User: The target is an ACT domain-containing protein from Fictibacillus: MFNYRLREQFLFAASDETIACMFSALADKGGNITAFEQTRAAGNRTFLNTVRLVSGKAEGENSDDLRTLKKILKKLGVYYKQKTVIQFIFTPGVAGQISAVYNLLWCRMTINAVYIGEDNILYMDVSNIEKAQRILSNPNSKPCHKNAE

The starting design is a 70-residue minibinder: MSAAQQILSGFLEELRKAKSLRAAELVYGKFHIELDQFAARSGLSPDVAEVFEEQERRYRRKMRELRAQQ

Backbone model:
């Protein structure tokens, strides 16, 4: 069983320059970001980045955090998808927690992304948030049966 | 017409209307995410992979055209 929250992820594709403009605008407006992942596939010749971003603080976002980010992205003309993702609240000093939660989910749904934000808090974008909640809230959930061979 | 080809068709229509490097970038970003999300739901089949490649090729062509106009 794991402690978790649901958070709002913003997913979009943008150039380095557009992302820099977004950060400048967030800084000017005091907008909080607690998690950010930027990736570019090897051999991708478009030079666009895929970005996953969670607004607000590690403890949570409020309506102002979400509104500020949406306003900035809309002003930049950036198309984005907003999706609920899982924020894992791990026990400090306990090893193996990422492995444990991954092994509860990987055989039961698609894990689209895993990333780390402030305070080493883990975020997962999964294909079935309701099923993930049931699995994570059940202390008797079995790990995926997989030999590491 | 497959769902992936429908996403491509929408991309090409909006890309055709783009009149600046910025507009073209925004159109490509939108449809890249649409296709990425479709692939996440349905799997990366050969026809989805081909649409990814075609979107990239057409975007790069459009950008070259727009740069030549400056």
């Amino acid at each position: 069983m794991f402690n978790y929250r649901l958070r709002e992820q913003f997913l979009f594709a943008a150039s380095d320059e557009t992302i820099a403009c977004m950060f400048s605008a967030l800084a000017d407006k005091g907008g909080n970001i607690t998690a950010f992942e930027q990736t570019r596939a090897a051999g991708n010749r478009t030079f666009l980045n895929t970005v996953r971003l969670v607004s607000g603080k590690a403890e949570g976002e409020n309506s102002d955090d979400l509104r500020t980010l949406k306003k900035i992205l809309k002003k930049l003309g950036v198309y984005y998808k907003q999706k609920t993702v899982i924020q894992f609240i791990f026990t400090p000093g306990v090893a193996g927690q990422i492995s444990a939660v991954y092994n509860l989910l990987w055989c039961r749904m698609t894990i689209n992304a895993v990333y780390i934000g402030e305070d080493n808090i883990l975020y997962m974008d999964v294909s079935n948030i309701e099923k993930a909640q049931r699995i994570l809230s059940n202390p008797n959930s079995k790990p995926c049966h997989k030999n590491a061979e | 017409m497959s769902a992936a080809q429908q996403i491509l068709s929408g991309f090409l229509e909006e890309l055709r209307k783009a009149k600046s490097l910025r507009a073209a970038e925004l159109v490509y970003g939108k449809f890249h995410i649409e296709l990425d999300q479709f692939a996440a739901r349905s799997g990366l089949s050969p026809d989805v992979a081909e649409v990814f490649e075609e979107q990239e090729r057409r975007y790069r062509r459009k950008m070259r055209e727009l740069r030549a106009q400056q």

Where do they meet?

Model: All structures and binding outcomes here come from computation, not measurement. The binder's second helix lies across target Leu11, Phe12, Ala13, Leu48 and Gly77 to Tyr79, with hydrogen bonds to target Ser15, Thr18, Leu76 and Tyr79. Its third helix meets the target loop at Arg45 and Thr46. Each candidate is built from and compared with the best design so far, called the parent.

User: What do the binder substitutions Arg22Lys and Glu34Ala do?

Model: The candidate scores below the parent. Binder Arg22 hydrogen-bonds to target Thr18 and the Leu76 backbone, and binder Glu34 to target Tyr79. Lysine may bridge less well, and alanine has no polar side chain, but the new pose is too uncertain to check.

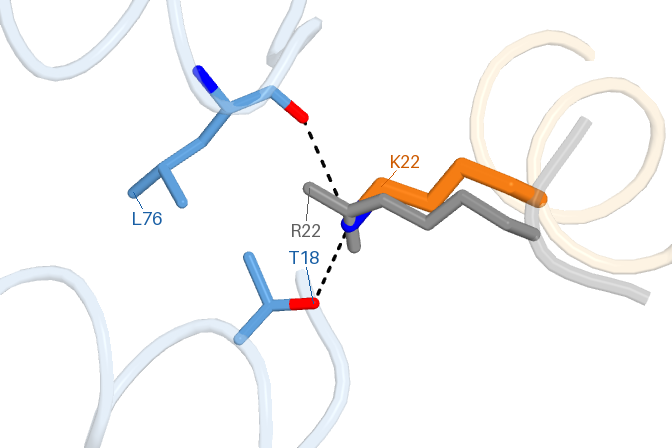
Arg22Lys near target Thr18 and Leu76, with the old side chain gray, the new one orange and target residues blue. Only one of the repeated predictions is pictured each time, with dashes for its possible hydrogen bonds; only those that persist from model to model count as bonds in the text.

User: What about Leu26Val with Glu34Met?

Model: It is predicted to bind worse. Valine has less reach than the leucine resting on target Gly77 and Val78, and methionine is a poor hydrogen-bond partner for target Tyr79. No reliable pose emerges, and either change could be responsible.

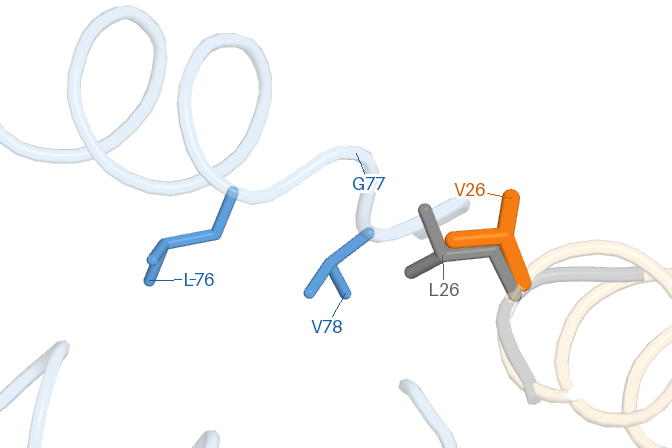
Leu26Val beside target Leu76, Gly77 and Val78.

User: And His32Asp with Glu34Arg?

Model: By the model, this is less likely to bind. Binder His32 only grazes target Ala13 and Thr50, while arginine reverses the charge beside target Tyr79. The altered charges may fit poorly, though the new contacts are unresolved.

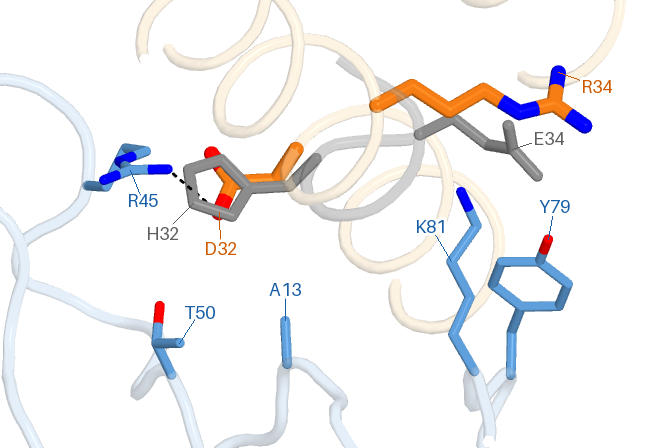
His32Asp and Glu34Arg with target Ala13, Thr50 and Tyr79.

User: How do Arg22Ile and Gly29Met fare?

Model: They score below the parent, with no dependable placement. Isoleucine cannot make arginine's hydrogen bonds. Binder Gly29 lies close to target Ala13 and Leu48, where there may be little room for methionine.

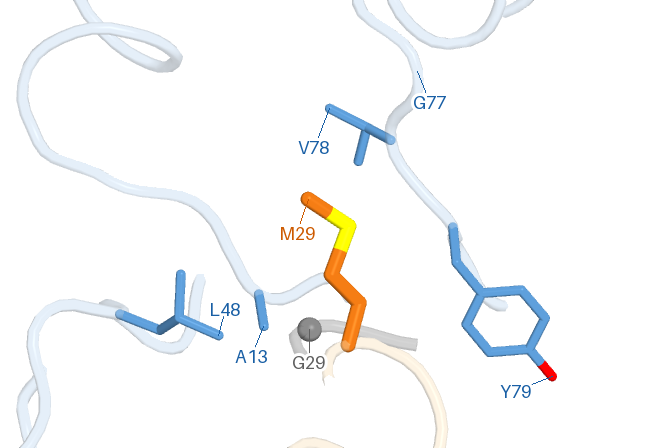
Gly29Met among target Ala13, Leu48 and Tyr79.

User: What happens with Ile33Glu and Glu34Asp?

Model: Predicted binding is worse. Binder Ile33 nestles against target Leu11, Phe12, Ala13 and Tyr79, a largely nonpolar patch where burying a carboxylate is probably costly. Aspartate also shortens the reach toward target Tyr79. The resulting arrangement is uncertain.

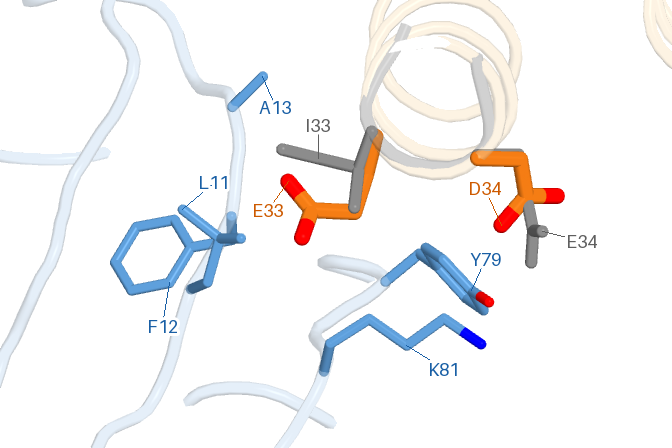
Ile33Glu and Glu34Asp laid onto the parent's pose, by target Leu11, Phe12, Ala13 and Tyr79.

User: And Gly29Met paired with Arg60Val?

Model: This candidate scores below the parent and has no trustworthy pose. Valine removes a positive charge near target Arg45, but also the long side chain lying against it. Methionine may again crowd the interface, although it is not tested alone.

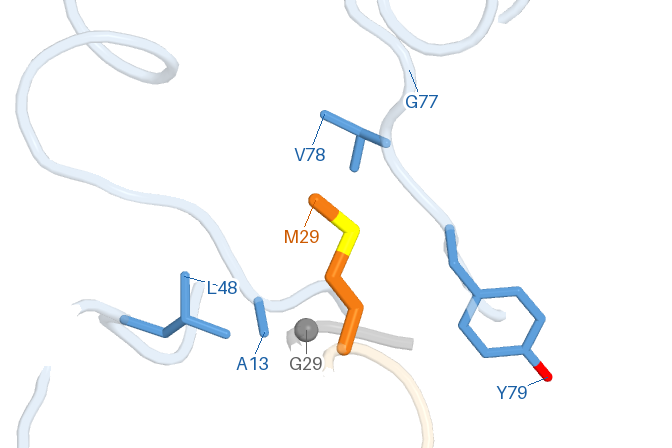
Gly29Met facing target Ala13, Leu48 and Gly77.

User: What do Leu26Gln and Glu56Ser give?

Model: A design less likely to bind, by the model. Glutamine brings a polar group toward target Gly77 and Val78. Serine may be too short to replace binder Glu56, which bonds to the target Arg45 backbone and touches target Thr46. Neither new side chain can be placed reliably.

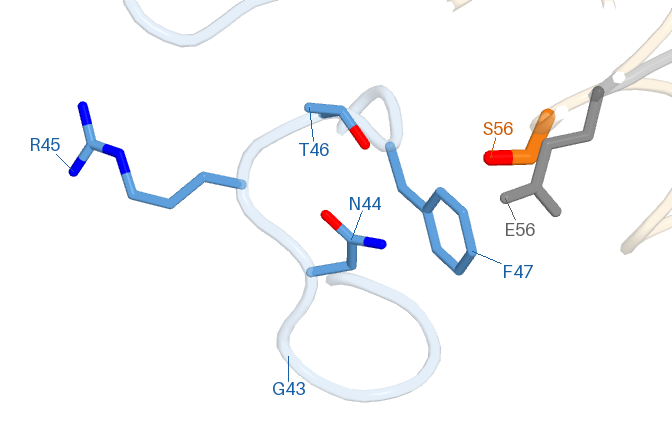
Glu56Ser by the target loop from Gly43 to Phe47.

User: What about Glu25Phe with Lys30Arg?

Model: It is predicted to bind worse. Phenylalanine cannot keep glutamate's hydrogen bonds to target Ser15 and Thr18, and arginine enlarges the residue lying on target Tyr79. With the pose unsettled, both are possible causes.

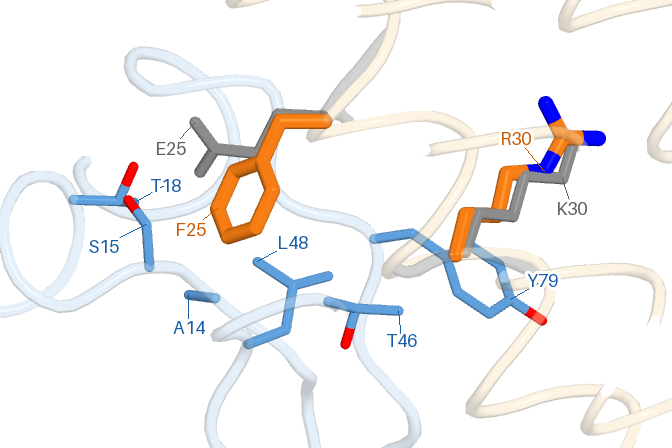
Glu25Phe and Lys30Arg laid onto the parent's pose, near target Ser15, Thr18 and Tyr79.

User: And Glu25Lys with Leu26Val?

Model: This scores above the parent and replaces it. The binder shifts, and its Lys25 leaves target Ser15 to bond with target Thr18 and the Leu76 backbone, formerly the partners of binder Arg22. That arginine moves to the target Lys74 backbone and Gly77. Binder Val26 keeps target Gly77 but loses Val78, binder His32 settles on target Ala13, and binder Tyr28 leaves target Thr46.

Lysine can donate a hydrogen bond to a backbone carbonyl, as a carboxylate cannot, which may favor this arrangement. Both substitutions carry forward.

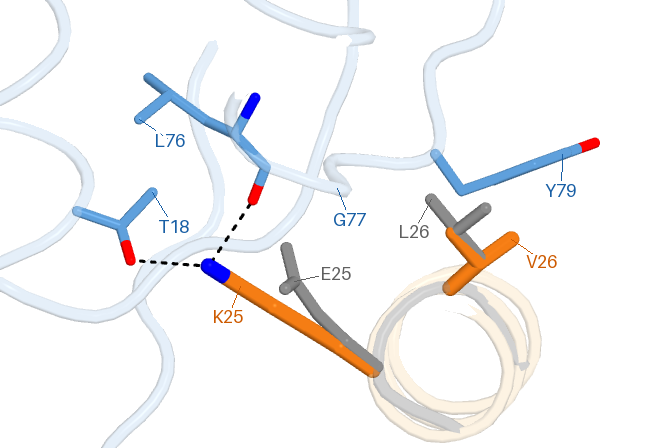
Glu25Lys and Leu26Val near target Thr18, Leu76 and Gly77, with the old binder laid onto the new pose.

User: How does Arg22Ile with Ala49Asp compare?

Model: It scores about level with the parent, which stays. Isoleucine gives up backbone bonds to target Lys74 and Lys75 but still touches target Gly77. Binder Asp49 just brushes target Arg45, where alanine has no lasting contact. The arginine's bonds seem dispensable in this pose, unless the aspartate compensates.

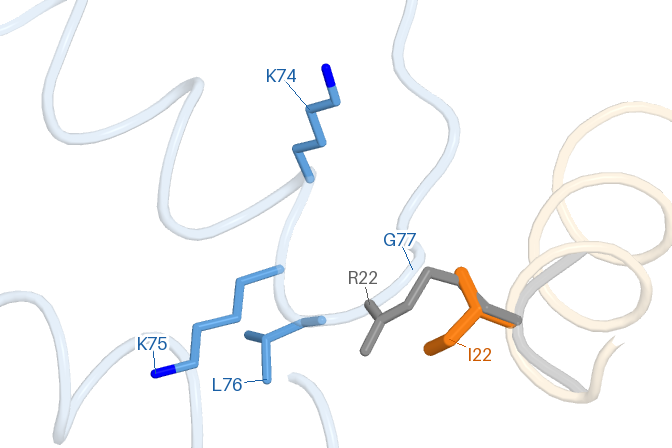
Arg22Ile alongside target Lys74 to Gly77.

User: What about Asp36Pro and Leu44Phe?

Model: Predicted binding is far worse, and no clear pose forms. Binder Asp36 lightly touches target Ala41 and Thr50, and Leu44, in a binder loop, skims target Ala42. Those contacts explain little, but proline may distort the second helix and phenylalanine may be too bulky.

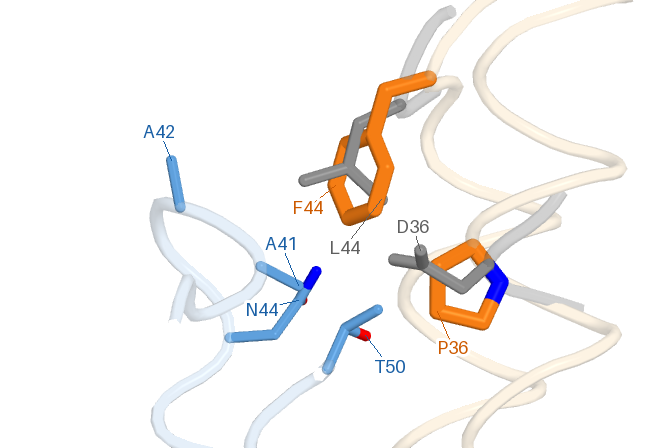
Leu44Phe and Asp36Pro laid onto the parent's pose, near target Ala41, Ala42 and Thr50.

User: And Leu44Pro with Tyr59Arg?

Model: The pair scores below the parent. Binder Tyr59 rests against target Phe47, whereas neither new residue holds a contact. Binder Arg60 also loses target Phe47, and binder Ile33 loses target Lys81, though binder Tyr28 regains target Thr46. Uncovering the phenylalanine ring is a plausible cost.

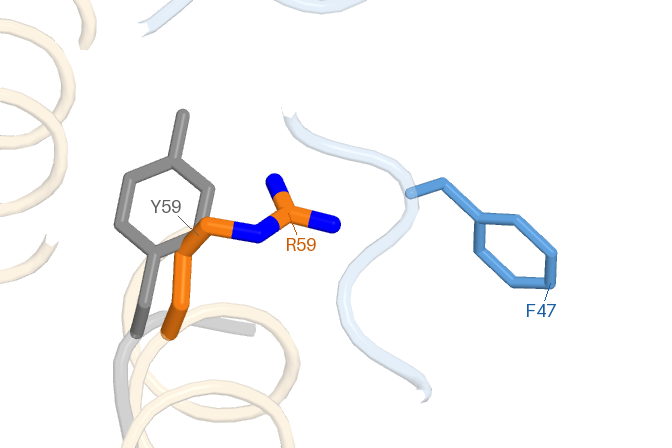
Tyr59Arg opposite target Phe47.

User: What do Lys25Glu and Leu44Phe do?

Model: They make binding far less likely, by the model. Restoring glutamate removes the amine that bonds to target Thr18 and the Leu76 backbone, and the pose becomes uncertain. However, Leu44Phe, near target Ala42, now appears in two large drops, so the reversal cannot take all the blame.

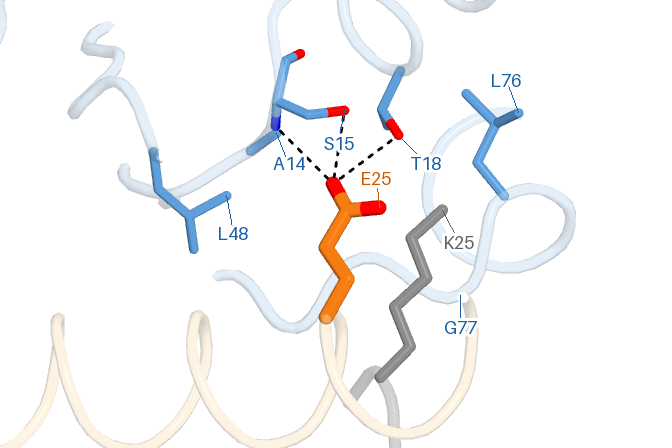
Lys25Glu near target Ser15, Thr18 and Leu76.

User: How about Ile33Leu with Ala39Glu?

Model: It is predicted to bind better and becomes the parent. Binder Leu33 keeps target Leu11, Phe12 and Lys81 while trading target Ala13 for Tyr79. Binder Glu39 grazes target Ala41 and Ala42, where alanine has no steady partner. Leucine's different branching may suit the patch, but the two effects are not separated.

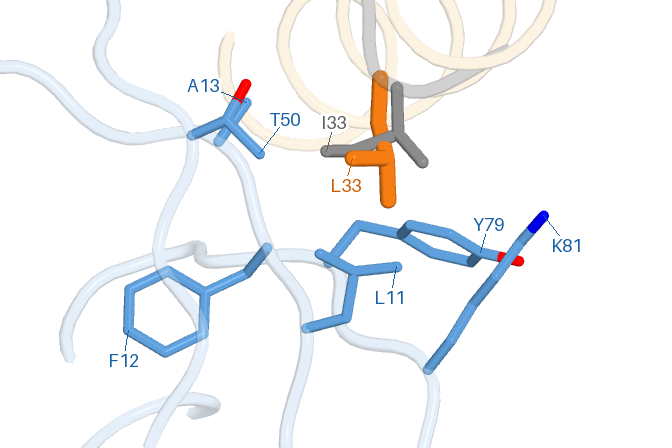
Ile33Leu among target Leu11, Phe12, Ala13, Tyr79 and Lys81.

User: And Gln37Val with Phe52Gln?

Model: This scores far below the parent. Binder Val37 loses a faint contact with target Leu11. Position 52 leaves target Ala41 for Arg45 and Thr46, hydrogen-bonding to the arginine, which also forms a salt bridge with binder Glu39. These polar gains may not repay the lost aromatic packing, and valine is less suited to a helix.

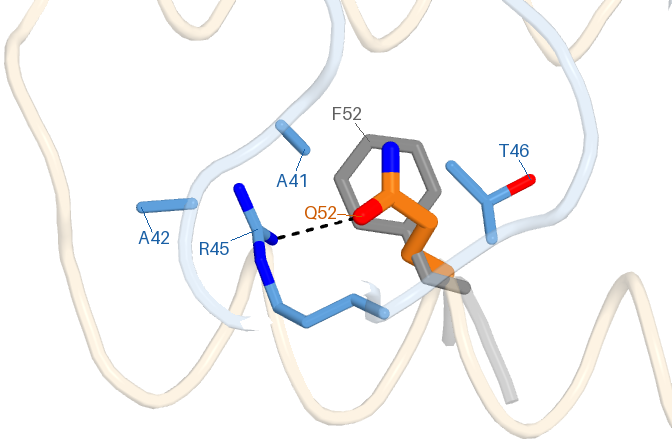
Phe52Gln with target Ala41, Arg45 and Thr46.

User: What comes of Glu34Tyr and Glu39Trp?

Model: The candidate is predicted to bind far worse. In the parent, binder Glu34 forms a salt bridge with target Lys81, which tyrosine cannot maintain. Tryptophan may also crowd target Ala41 and Ala42, though there is no firm pose to show it.

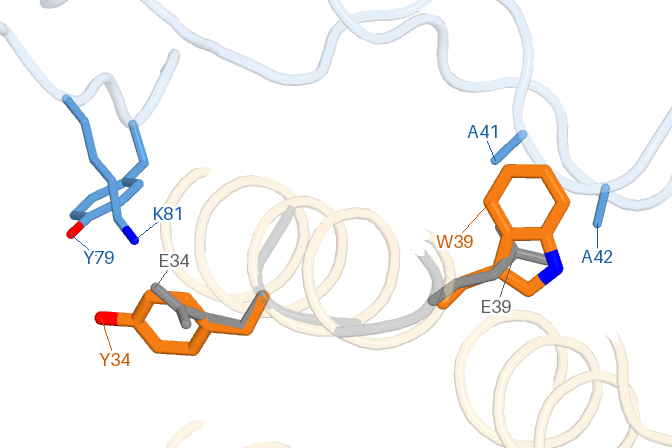
Glu39Trp and Glu34Tyr laid onto the parent's pose, near target Ala41, Ala42, Tyr79 and Lys81.

User: What about Arg22Glu with Phe52Ile?

Model: By the model, it is far less likely to bind. Binder Glu22 loses the bond to the target Lys74 backbone, and binder Lys25 loses its bond to target Leu76. Isoleucine touches target Arg45 instead of Ala41. An acid may be unwelcome near backbone carbonyls, and losing binder Phe52 may again matter.

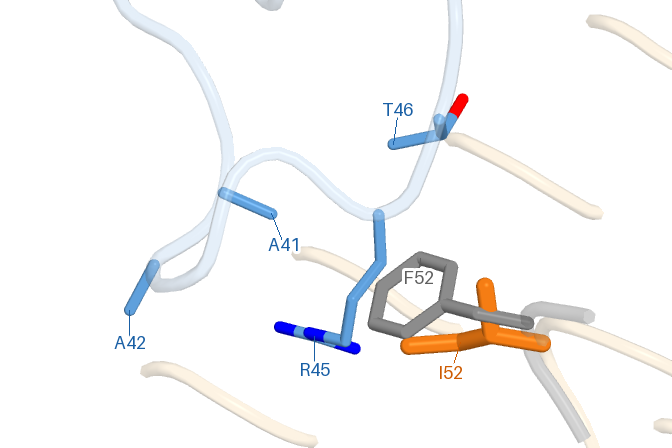
Phe52Ile near target Ala41 and Arg45.

User: And Asp36Pro with Glu56Asp?

Model: It scores below the parent. Proline removes the hydrogen bond that binder Asp36 now makes to target Thr50 and may strain the helix. The shorter binder Asp56 keeps target Phe47 but loses Thr46. Binder Leu33 gains target Ala13 and binder Gln37 bonds to target Thr50, apparently without making up the difference.

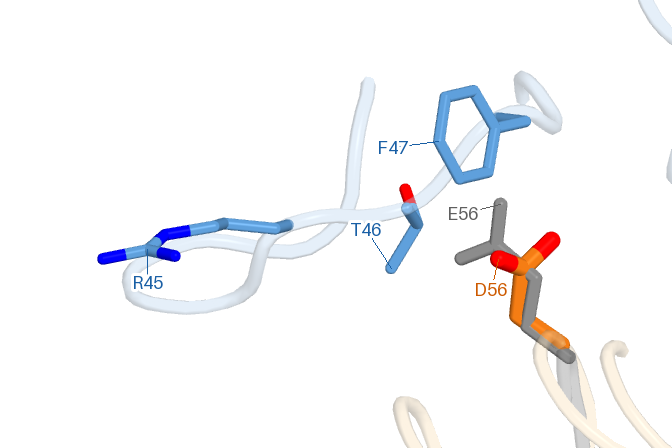
Glu56Asp beside target Arg45, Thr46 and Phe47.

User: How do His32Tyr and Phe38His fare?

Model: They score above the parent, and both are kept. Binder His32 bonds to target Thr46 and leans on target Leu48. Tyrosine instead lies against both target Ala13 and Leu48 and bonds to the Leu48 backbone, so its longer reach may suit this spot. Binder position 38 has no lasting target contact before or after, though an indirect effect is possible.

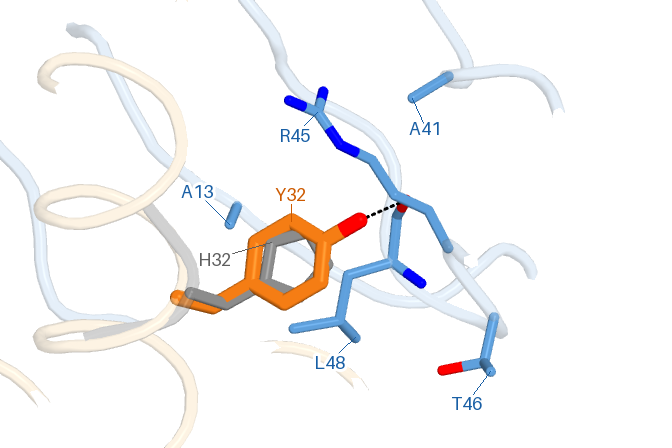
His32Tyr with target Ala13, Thr46 and Leu48.

User: Which design is best overall?

Model: That last candidate, which is predicted to bind far better than the start and has a confidently modelled interface. It carries Glu25Lys, Leu26Val, His32Tyr, Ile33Leu, Phe38His and Ala39Glu.

Its sequence is: MSAAQQILSGFLEELRKAKSLRAAKVVYGKFYLELDQHEARSGLSPDVAEVFEEQERRYRRKMRELRAQQ

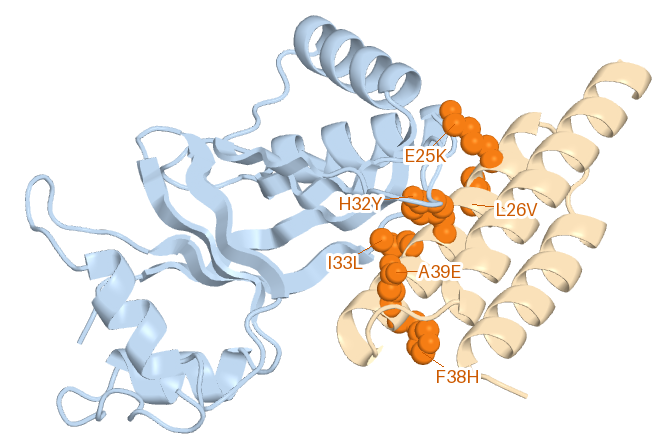
The final complex, with the target pale blue, the binder pale orange and side chains that differ from the start as orange spheres.

User: What does this target want from a binder?

Model: The predictions favor a second helix with a largely nonpolar center: leucine at 33 against target Leu11, Phe12, Tyr79 and Lys81, tyrosines at 28 and 32 on target Leu48, and valine at 26 on target Gly77. Binder Lys30 adds packing on target Tyr79.

Around that center they favor hydrogen-bonding side chains: lysine at 25 for target Thr18 and the Leu76 backbone, aspartate at 36 for target Thr50, and glutamine at 37 for target Lys81. Binder Arg22 reaches the target Lys74 backbone, although isoleucine seems tolerated there after the shift. On the third helix, binder Glu56 and Arg60 cover target Phe47.

They disfavor acids at binder positions 22, 25 and 33, methionine at 29, proline at 36, phenylalanine at 44, shorter side chains at 56, and the tested replacements of binder Glu34, Phe52 and Tyr59. Because every substitution comes with a partner, each of these preferences remains an inference.